# Editing a nanobody against a PIN domain nuclease

A lysine near the end of a helix stands out on our target, a PIN domain nuclease from the DPANN group. It offers a binder a positive charge, a hydrocarbon stem to lean on and a backbone open to hydrogen bonding.

Target sequence: MGKDICLDTDSIIEYLKGRNAALKKLLLDGTEVYTTSISAFELRLRETNIEEVEAFLKDIKILPFDDISSKIASNTFKELKKKGNPIELKDFFIASIAIKNNCKLLTNNKKHFERVGELELA

Starting nanobody (VHH): QVQLVESGGGLVRPGGSLRLSCAASGSISSIIYMGWYRQAPGKQRELVARIYDNDETYYADSVKGRFTISRDNAKNAVYLQMNSLKPEDTAVYYCNALRESDPTPSYWGQGTQVTVSS

Backbone model:
């Protein structure tokens, strides 16, 4: 039994452009995938192709950024700041949601996320 | 520093019950969550159940309806009530905690063996 997979924004964008073989394989294998409300927000900023975005999001669960996620995100932010390894604020939100929900994060930016100690990468 | 000590494992027949306990020692402030993982021989460690500081819980699909996690803040302890045990529940069970504002991201106990067998 595999662990649930959570998608970051770029993974979805690349898939919709036909350029994400890893996600294509997961979906063909019937793997249940998730994304975050942060990524859903980013995808919905598009002024074109919104119908394609909404069709994709309708087929997966969108995990919320809640109070527990905020505590995990703030903890991660403080630790990385002390180490001098800041990442973008939205990435803390995405990582924290994945950690809270025990998901592996599928991302093309593994160097960025691998410094988040409690986060598993797909 | 937080140290976690598990207890309550043992040998039980299918359909039986066990209650695992995890006692935390040291200064326990700002625990974000505590939980239980398990690892069977030759398999990867997997999350079984977690309880967050707001009492929200998570359960793996394989244990939903059979296992219950609970917390006693006065005793700095977390419990896993395991009912309707199956042979596939056989594993070493590990307590885990994530603490706020700590350079060490999480703490792990040494584990307690649960064996479900006729």
């Amino acid at each position: 039994m595999g662990k649930d997979i959570c998608l970051d924004t770029d993974s979805i964008i690349e898939y919709l452009k036909g350029r994400n073989a890893a996600l294509k394989k997961l979906l063909l294998d019937g793997t249940e995938v998730y994304t975050t409300s942060i990524s859903a927000f980013e995808l919905r900023l598009r002024e074109t192709n919104i119908e394609e975005v909404e069709a994709f999001l309708k087929d997966i669960k969108i995990l919320p950024f809640d109070d527990i996620s905020s505590k995990i995100a703030s903890n991660t932010f403080k630790e990385l700041k002390k180490k001098g390894n800041p990442i973008e604020l939205k990435d803390f939100f995405i990582a924290s949601i994945a950690i809270k929900n025990n998901c592996k994060l599928l991302t093309n930016n593994k160097k960025h996320f691998e410094r988040v100690g409690e986060l598993e990468l797909a | 520093q937080v140290q976690l000590v598990e207890s309550g494992g043992g040998l039980v027949r299918p359909g039986g019950s066990l209650r695992l306990s995890c006692a935390a020692s040291g200064s326990i402030s700002s625990i974000i969550y505590m939980g239980w993982y398990r690892q069977a021989p030759g398999k990867q460690r997997e999350l079984v159940a977690r309880i967050y500081d707001n009492d929200e819980t998570y359960y793996a699909d394989s244990v939903k309806g059979r296992f219950t996690i609970s917390r006693d803040n006065a005793k700095n302890a977390v419990y896993l009530q395991m009912n309707s045990l199956k042979p596939e529940d056989t594993a070493v069970y590990y307590c885990n905690a994530l603490r706020e504002s700590d350079p060490t991201p999480s703490y792990w106990g040494q584990g307690t063996q649960v064996t479900v067998s006729s």

All structures and binding effects here are predicted by computation, and none is measured in a laboratory. Numbering runs sequentially along each chain, without an antibody scheme.

At the start, the binder's CDR2 meets target Ile68, Lys71, Ile99 and that lysine, Lys100, while CDR3 reaches target Glu118. Each design is made from, and compared with, the best so far, which we call the template.

## 1. I32W and P105R

What happens if we put larger side chains in CDR1 and CDR3, with I32W and P105R?

Result: Predicted affinity decreases sharply. In the template, binder Ile32 grazes target Lys71 and Ile72, and binder Pro105 grazes target Glu118. The edited nanobody cannot be placed reliably, and we cannot tell which edit is responsible.

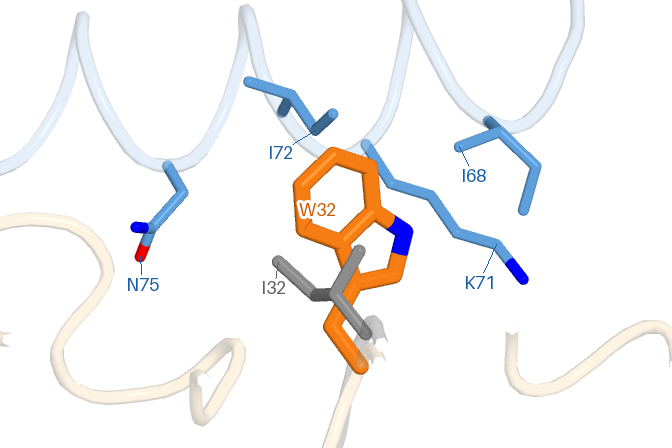
I32W laid onto the template's pose, with the old side chain gray, the new one orange, and target Ile68, Lys71, Ile72 and Asn75 blue. Each close-up shows one of several predicted models, with close polar atoms joined by dashes; the description keeps to bonds found in a majority of the models.

## 2. E100L

How does CDR3 respond when E100L trades a charge for a hydrophobic side chain?

Result: Predicted affinity increases, and this becomes the template. Binder Glu100 only brushes target Asn75, whereas leucine rests against target Lys71, plausibly along its hydrocarbon stem. The backbone of binder Arg99 gains a hydrogen bond to target Asn75, while binder Ser106 loses its bond to target Glu118.

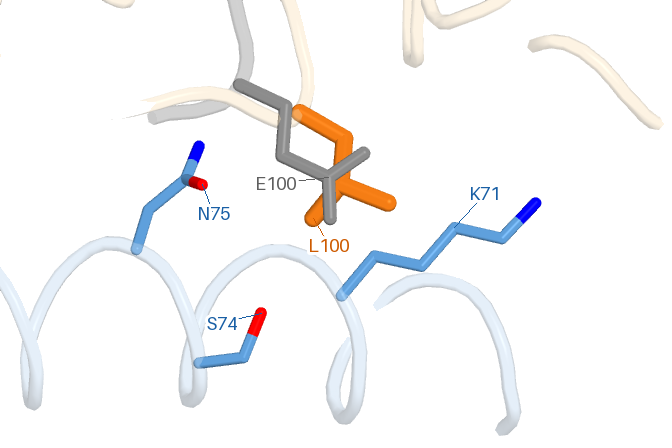
E100L beside target Lys71, Ser74 and Asn75.

## 3. D102S

What about removing another CDR3 charge, with D102S?

Result: The edit is predicted to be neutral, so the template keeps its aspartate. Binder Asp102 forms a salt bridge with target Lys82, while serine lies against target Lys78 instead. Perhaps the new contact compensates, or the bridge is worth little in water.

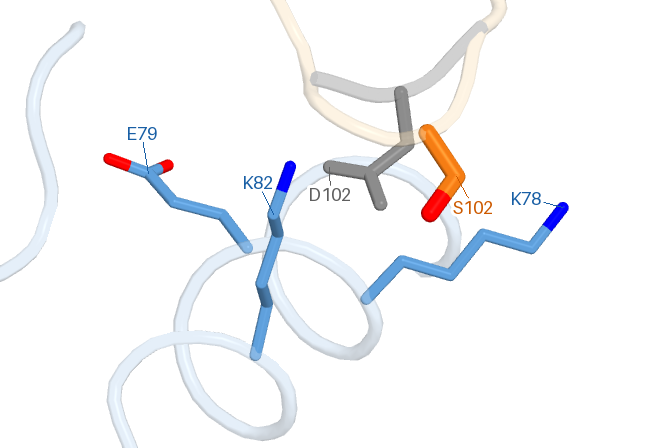
D102S with target Lys78, Glu79 and Lys82.

## 4. Y33M

Can a flexible methionine replace a CDR1 ring, as in Y33M?

Result: Predicted affinity is lower. Binder Tyr33 hardly reaches target Ile72, and methionine hardly reaches target Ile99, but the pose shifts. Binder Leu100 gains contact with target Asn75, while binder Tyr58 and Arg99 lose their hydrogen bonds to the target. The ring may help position the nanobody.

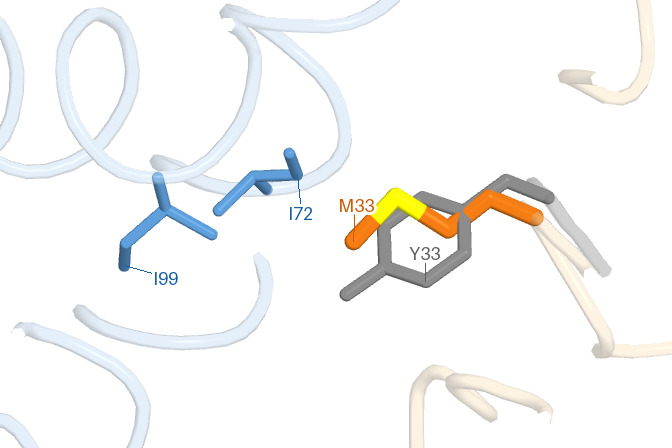
Y33M near target Ile72 and Ile99.

## 5. P105T

What does P105T do in CDR3?

Result: It is predicted to be strongly deleterious. Binder Pro105 merely skims target Asn75, yet with threonine no dependable pose emerges. So light a contact does not explain this; proline's constrained backbone may be shaping the loop.

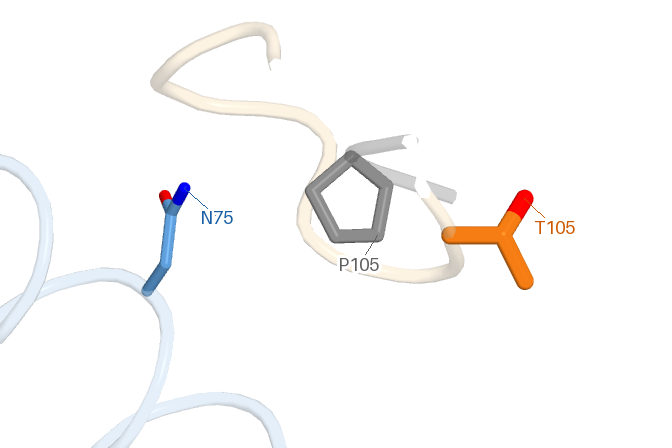
P105T laid onto the template's pose, near target Asn75.

## 6. I32V

Does it matter if I32V shortens a CDR1 side chain by one carbon?

Result: Predicted affinity decreases. Binder Ile32 now sits against target Lys71 and Ile72, and with valine the nanobody's placement becomes uncertain. Valine is also hydrophobic and branched, so the missing reach probably matters.

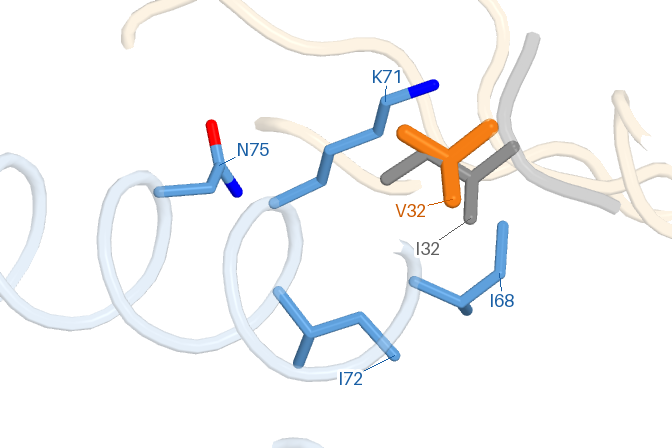
I32V with target Ile68, Lys71, Ile72 and Asn75.

## 7. Y58D and D102A

What if Y58D adds an acid to CDR2 while D102A removes one from CDR3?

Result: Predicted affinity is much lower. The pair removes the ring and hydroxyl through which binder Tyr58 meets target Asn102, along with the salt bridge from binder Asp102 to target Lys82. No reliable pose remains, and this design cannot separate the two effects.

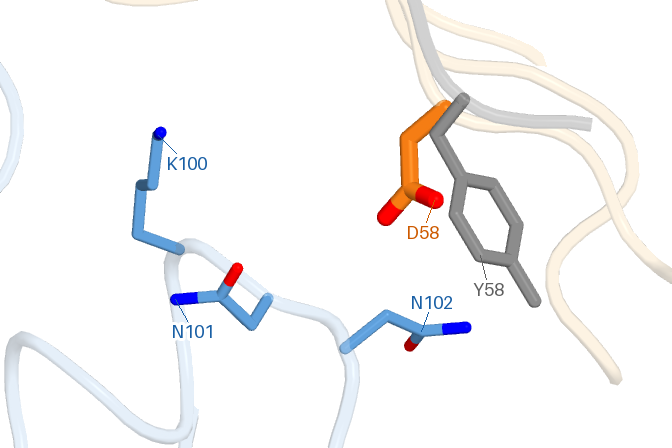
Y58D beside target Lys100, Asn101 and Asn102.

## 8. I32T

How does a small, branched, polar side chain fare in CDR1, with I32T?

Result: Predicted affinity decreases greatly. Binder Ile32 leans on target Lys71 and Ile72, whereas the threonine design has no convincing placement. Threonine resembles valine in shape, so its hydroxyl may add a desolvation cost to the lost reach.

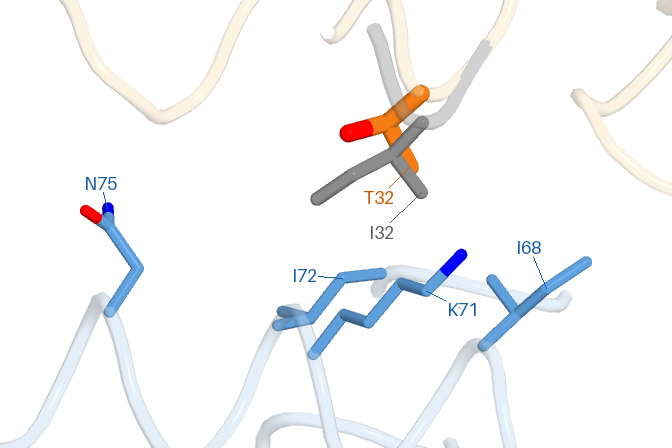
I32T among target Ile68, Lys71, Ile72 and Asn75.

## 9. E56R

What follows from reversing a CDR2 charge with E56R?

Result: The reversal is predicted to be highly deleterious. Binder Glu56 lies near the like charge of target Asp66 but forms a salt bridge with target Lys100. With arginine the pose is unresolved, which suggests that pairing with the lysine outweighs any relief near the aspartate.

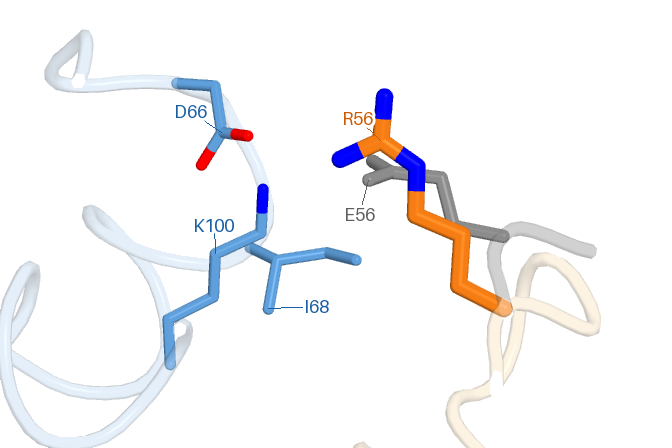
E56R with target Asp66, Ile68 and Lys100.

## 10. Y52Q

Can glutamine stand in for a CDR2 tyrosine, through Y52Q?

Result: Predicted affinity is far lower. Binder Tyr52 lies against target Ile68 and Lys100 and hydrogen-bonds to that lysine's backbone. The new design yields no trustworthy pose. Glutamine can form hydrogen bonds too, but probably cannot replace the ring's broad surface.

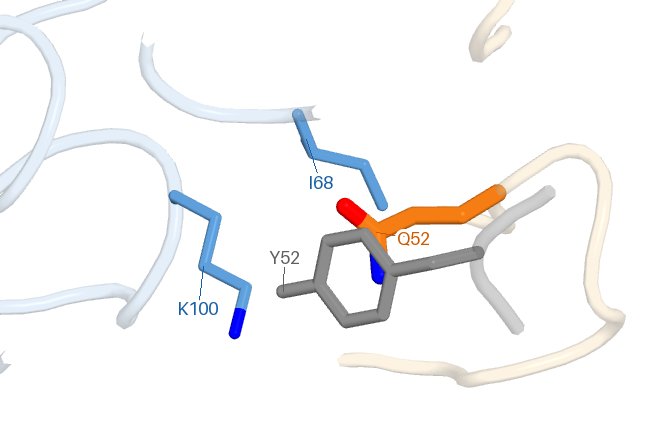
Y52Q beside target Ile68 and Lys100.

## 11. L98Y

What happens when L98Y brings an aromatic ring into CDR3?

Result: The edit is predicted to be beneficial and joins E100L in the template. Binder Leu98 contacts target Glu118. Tyrosine keeps that contact, extends to target Ile72 and Asn75, and hydrogen-bonds to the asparagine. A ring with a polar tip seems well suited to this mixed surface.

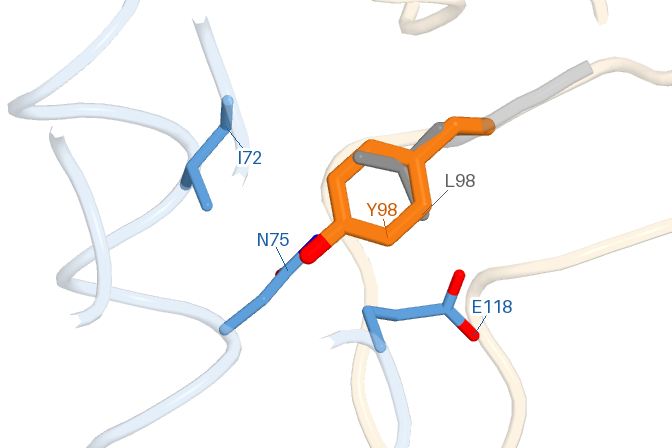
L98Y with target Ile72, Asn75 and Glu118.

## 12. Y33H and Y58R

What if we exchange two binder tyrosines at once, with Y33H and Y58R?

Result: Predicted affinity decreases steeply. Binder Tyr33 lightly touches target Ile72 and Glu118, and binder Tyr58 hydrogen-bonds to target Asn102. The new complex is too uncertain for us to read its contacts or blame either edit.

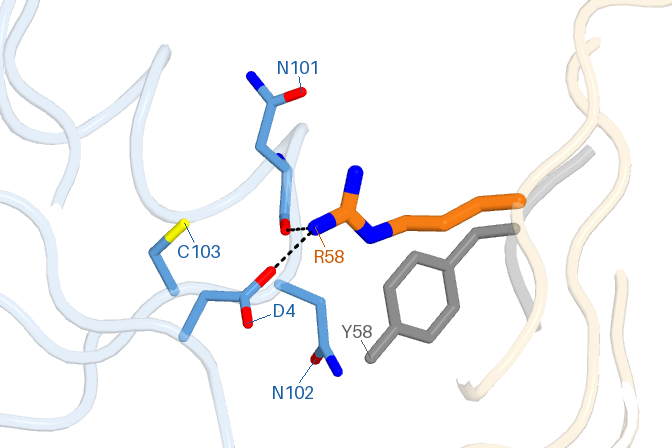
Y58R near target Asp4, Asn101, Asn102 and Cys103.

## 13. Y98F

What changes when Y98F takes the hydroxyl off the new tyrosine?

Result: Predicted affinity is lower. Binder Phe98 still meets target Ile72 and Glu118 but loses target Asn75, hydrogen bond included. That bond probably contributes, although other contacts also rearrange: binder Ile32 trades target Ile68 for Ile72, and binder Tyr58 lets go of target Asn102.

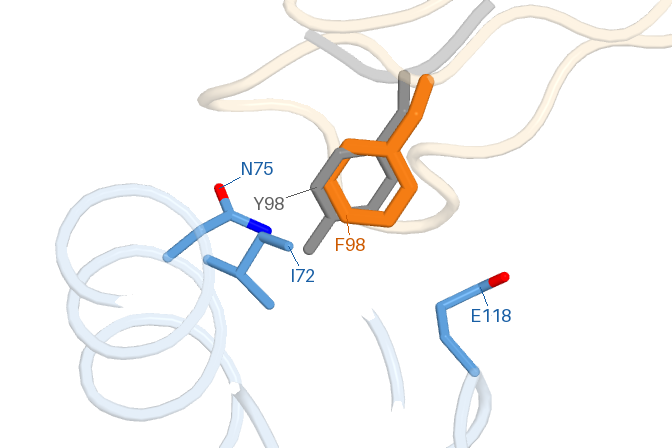
Y98F beside target Ile72, Asn75 and Glu118.

## 14. Y98N

And if Y98N offers a polar group without the ring?

Result: This edit is predicted to be deleterious. Binder Asn98 keeps a hydrogen bond to target Asn75 but gives up tyrosine's packing against target Ile72, Asn75 and Glu118. Taken with phenylalanine, it suggests that ring and bond both count.

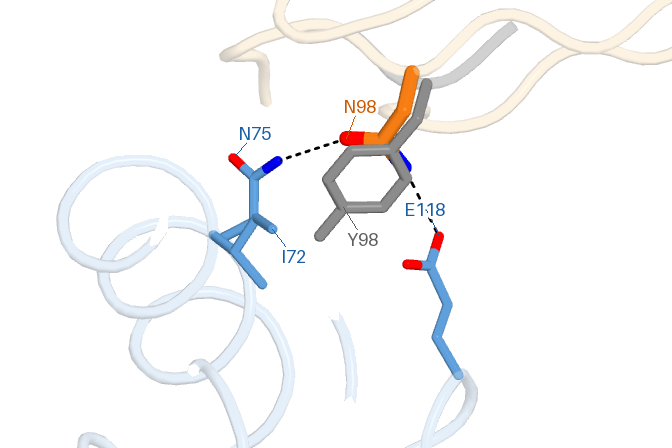
Y98N near target Ile72, Asn75 and Glu118.

## 15. Y98S

How does a hydroxyl on a short side chain do, with Y98S?

Result: Predicted affinity is much lower, and the nanobody finds no clear placement. Serine is probably too small to span target Ile72, Asn75 and Glu118 as binder Tyr98 does.

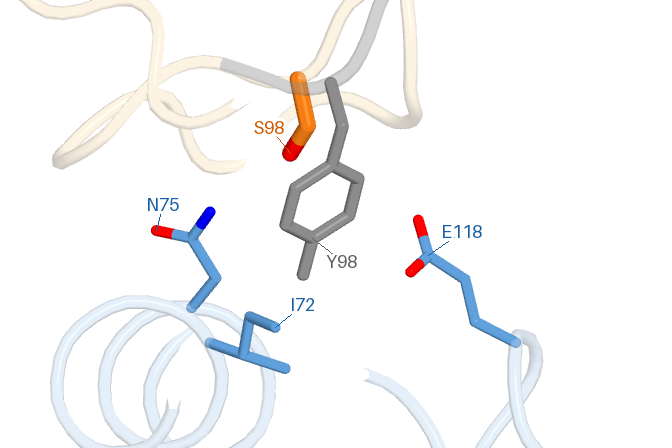
Y98S with target Ile72, Asn75 and Glu118.

## 16. N54Y

What does an extra ring in CDR2 bring, through N54Y?

Result: It brings a large decrease in predicted affinity. Binder Asn54 rests on target Ile68, and the tyrosine design cannot be positioned with confidence. The ring may not fit, or the loop may need a backbone shape that asparagine adopts more easily.

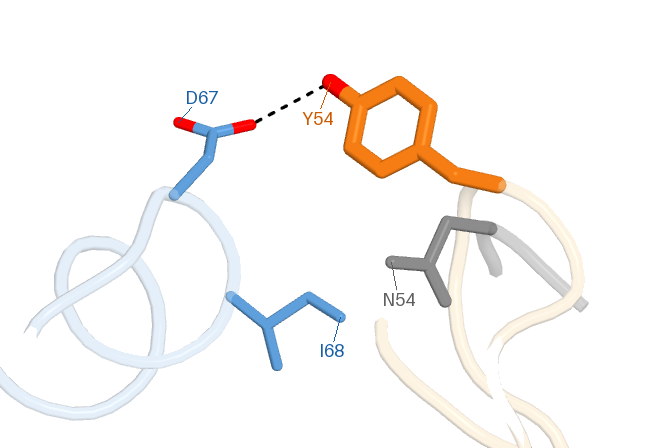
N54Y beside target Asp67 and Ile68.

## 17. I32N

Can an amide of similar size take isoleucine's place, with I32N?

Result: The edit is predicted to be strongly deleterious. In this template binder Ile32 nestles against target Ile68 and Lys71, while asparagine leaves the pose in doubt. As with threonine, polarity seems a poor match for these hydrocarbon surfaces.

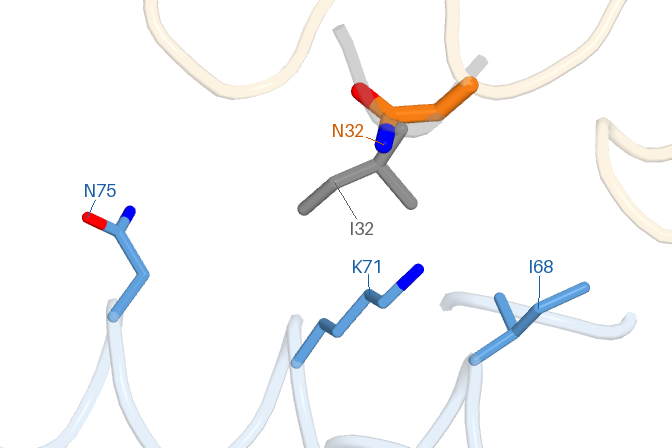
I32N with target Ile68, Lys71 and Asn75.

## 18. Y58D

What does Y58D do on its own?

Result: Predicted affinity decreases sharply. Binder Tyr58 lies against target Asn102 and hydrogen-bonds to it, whereas aspartate only grazes target Asn101 and Asn102. A short, charged group probably sheds water for little return. This edit could therefore account for design 7, though the template differs.

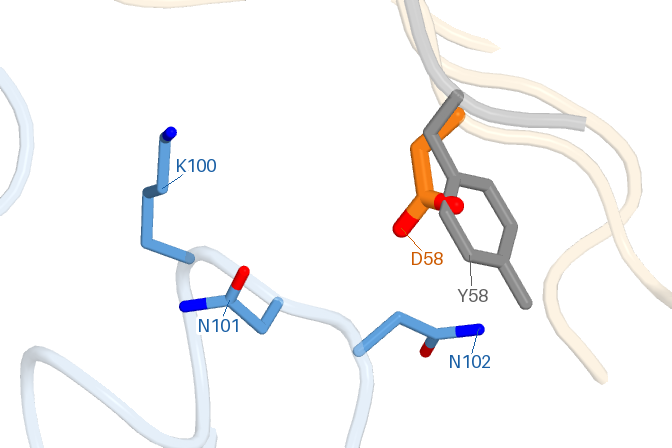
Y58D near target Lys100, Asn101 and Asn102.

## 19. Y58L and D102S

What if Y58L puts leucine there, together with D102S?

Result: Predicted affinity is higher, and both edits enter the template. Binder Leu58 gives up tyrosine's contacts with target Asn102 and settles against target Asn101, while binder Arg50 gains a hydrogen bond to the backbone of target Lys100. Binder Asp102 by now only brushes target Lys78, and serine only brushes target Asn75. The earlier neutral prediction for D102S points toward leucine, but neither edit is tested alone on this template.

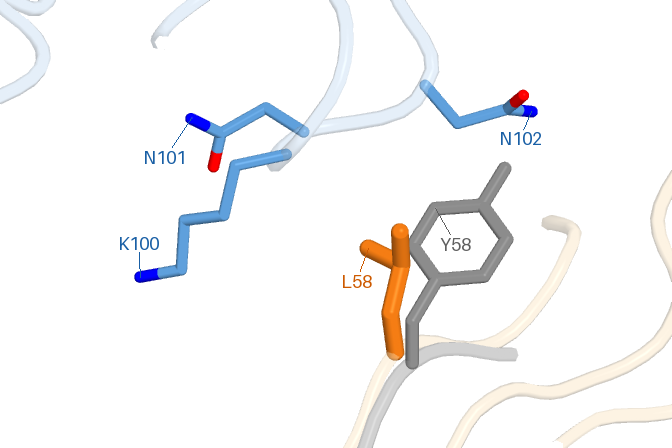
Y58L with target Lys100, Asn101 and Asn102.

## What this target wants from a binder

Design 19 is the best overall, carrying Y58L, L98Y, E100L and D102S. Its predicted affinity is far higher than the starting nanobody's, and its interface is modelled with moderate confidence.

Final sequence: QVQLVESGGGLVRPGGSLRLSCAASGSISSIIYMGWYRQAPGKQRELVARIYDNDETLYADSVKGRFTISRDNAKNAVYLQMNSLKPEDTAVYYCNAYRLSSPTPSYWGQGTQVTVSS

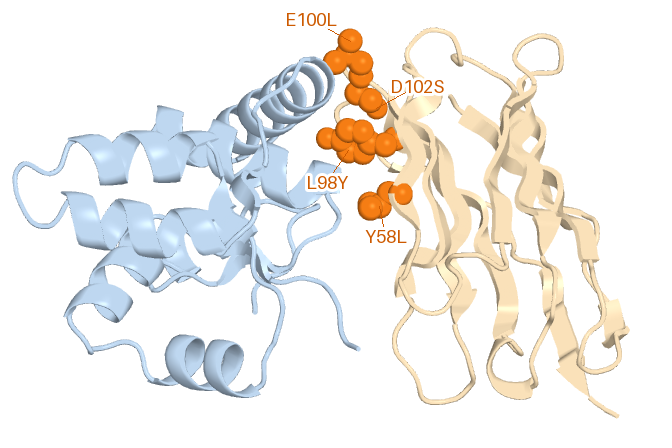
The whole final complex, with the target pale blue, the binder pale orange and the side chains that differ from the start as orange spheres.

The predictions favor hydrophobic contact along the target helix bearing Ile68, Lys71, Ile72 and Asn75. On the binder, that means isoleucine at 32, leucine at 100 and tyrosine at 98, which supplies both a ring and a hydrogen bond. The backbones of binder Arg99 and Ser101 also bond to target Asn75.

Around target Lys100, they favor the binder's aromatic Tyr52 and acidic Glu56, with Arg50 bonding to the target backbone. Nearby, binder Asp53 pairs with target Lys71. Binder position 58 accepts tyrosine or, alongside Ser102, leucine.

In the binder, the predictions argue against shorter or polar residues at 32, small ones at 98, aspartate at 58, a positive charge at 56, a bulky ring at 54 and loss of the ring at 52. They also favor keeping Tyr33 and Pro105, even though both scarcely touch the target.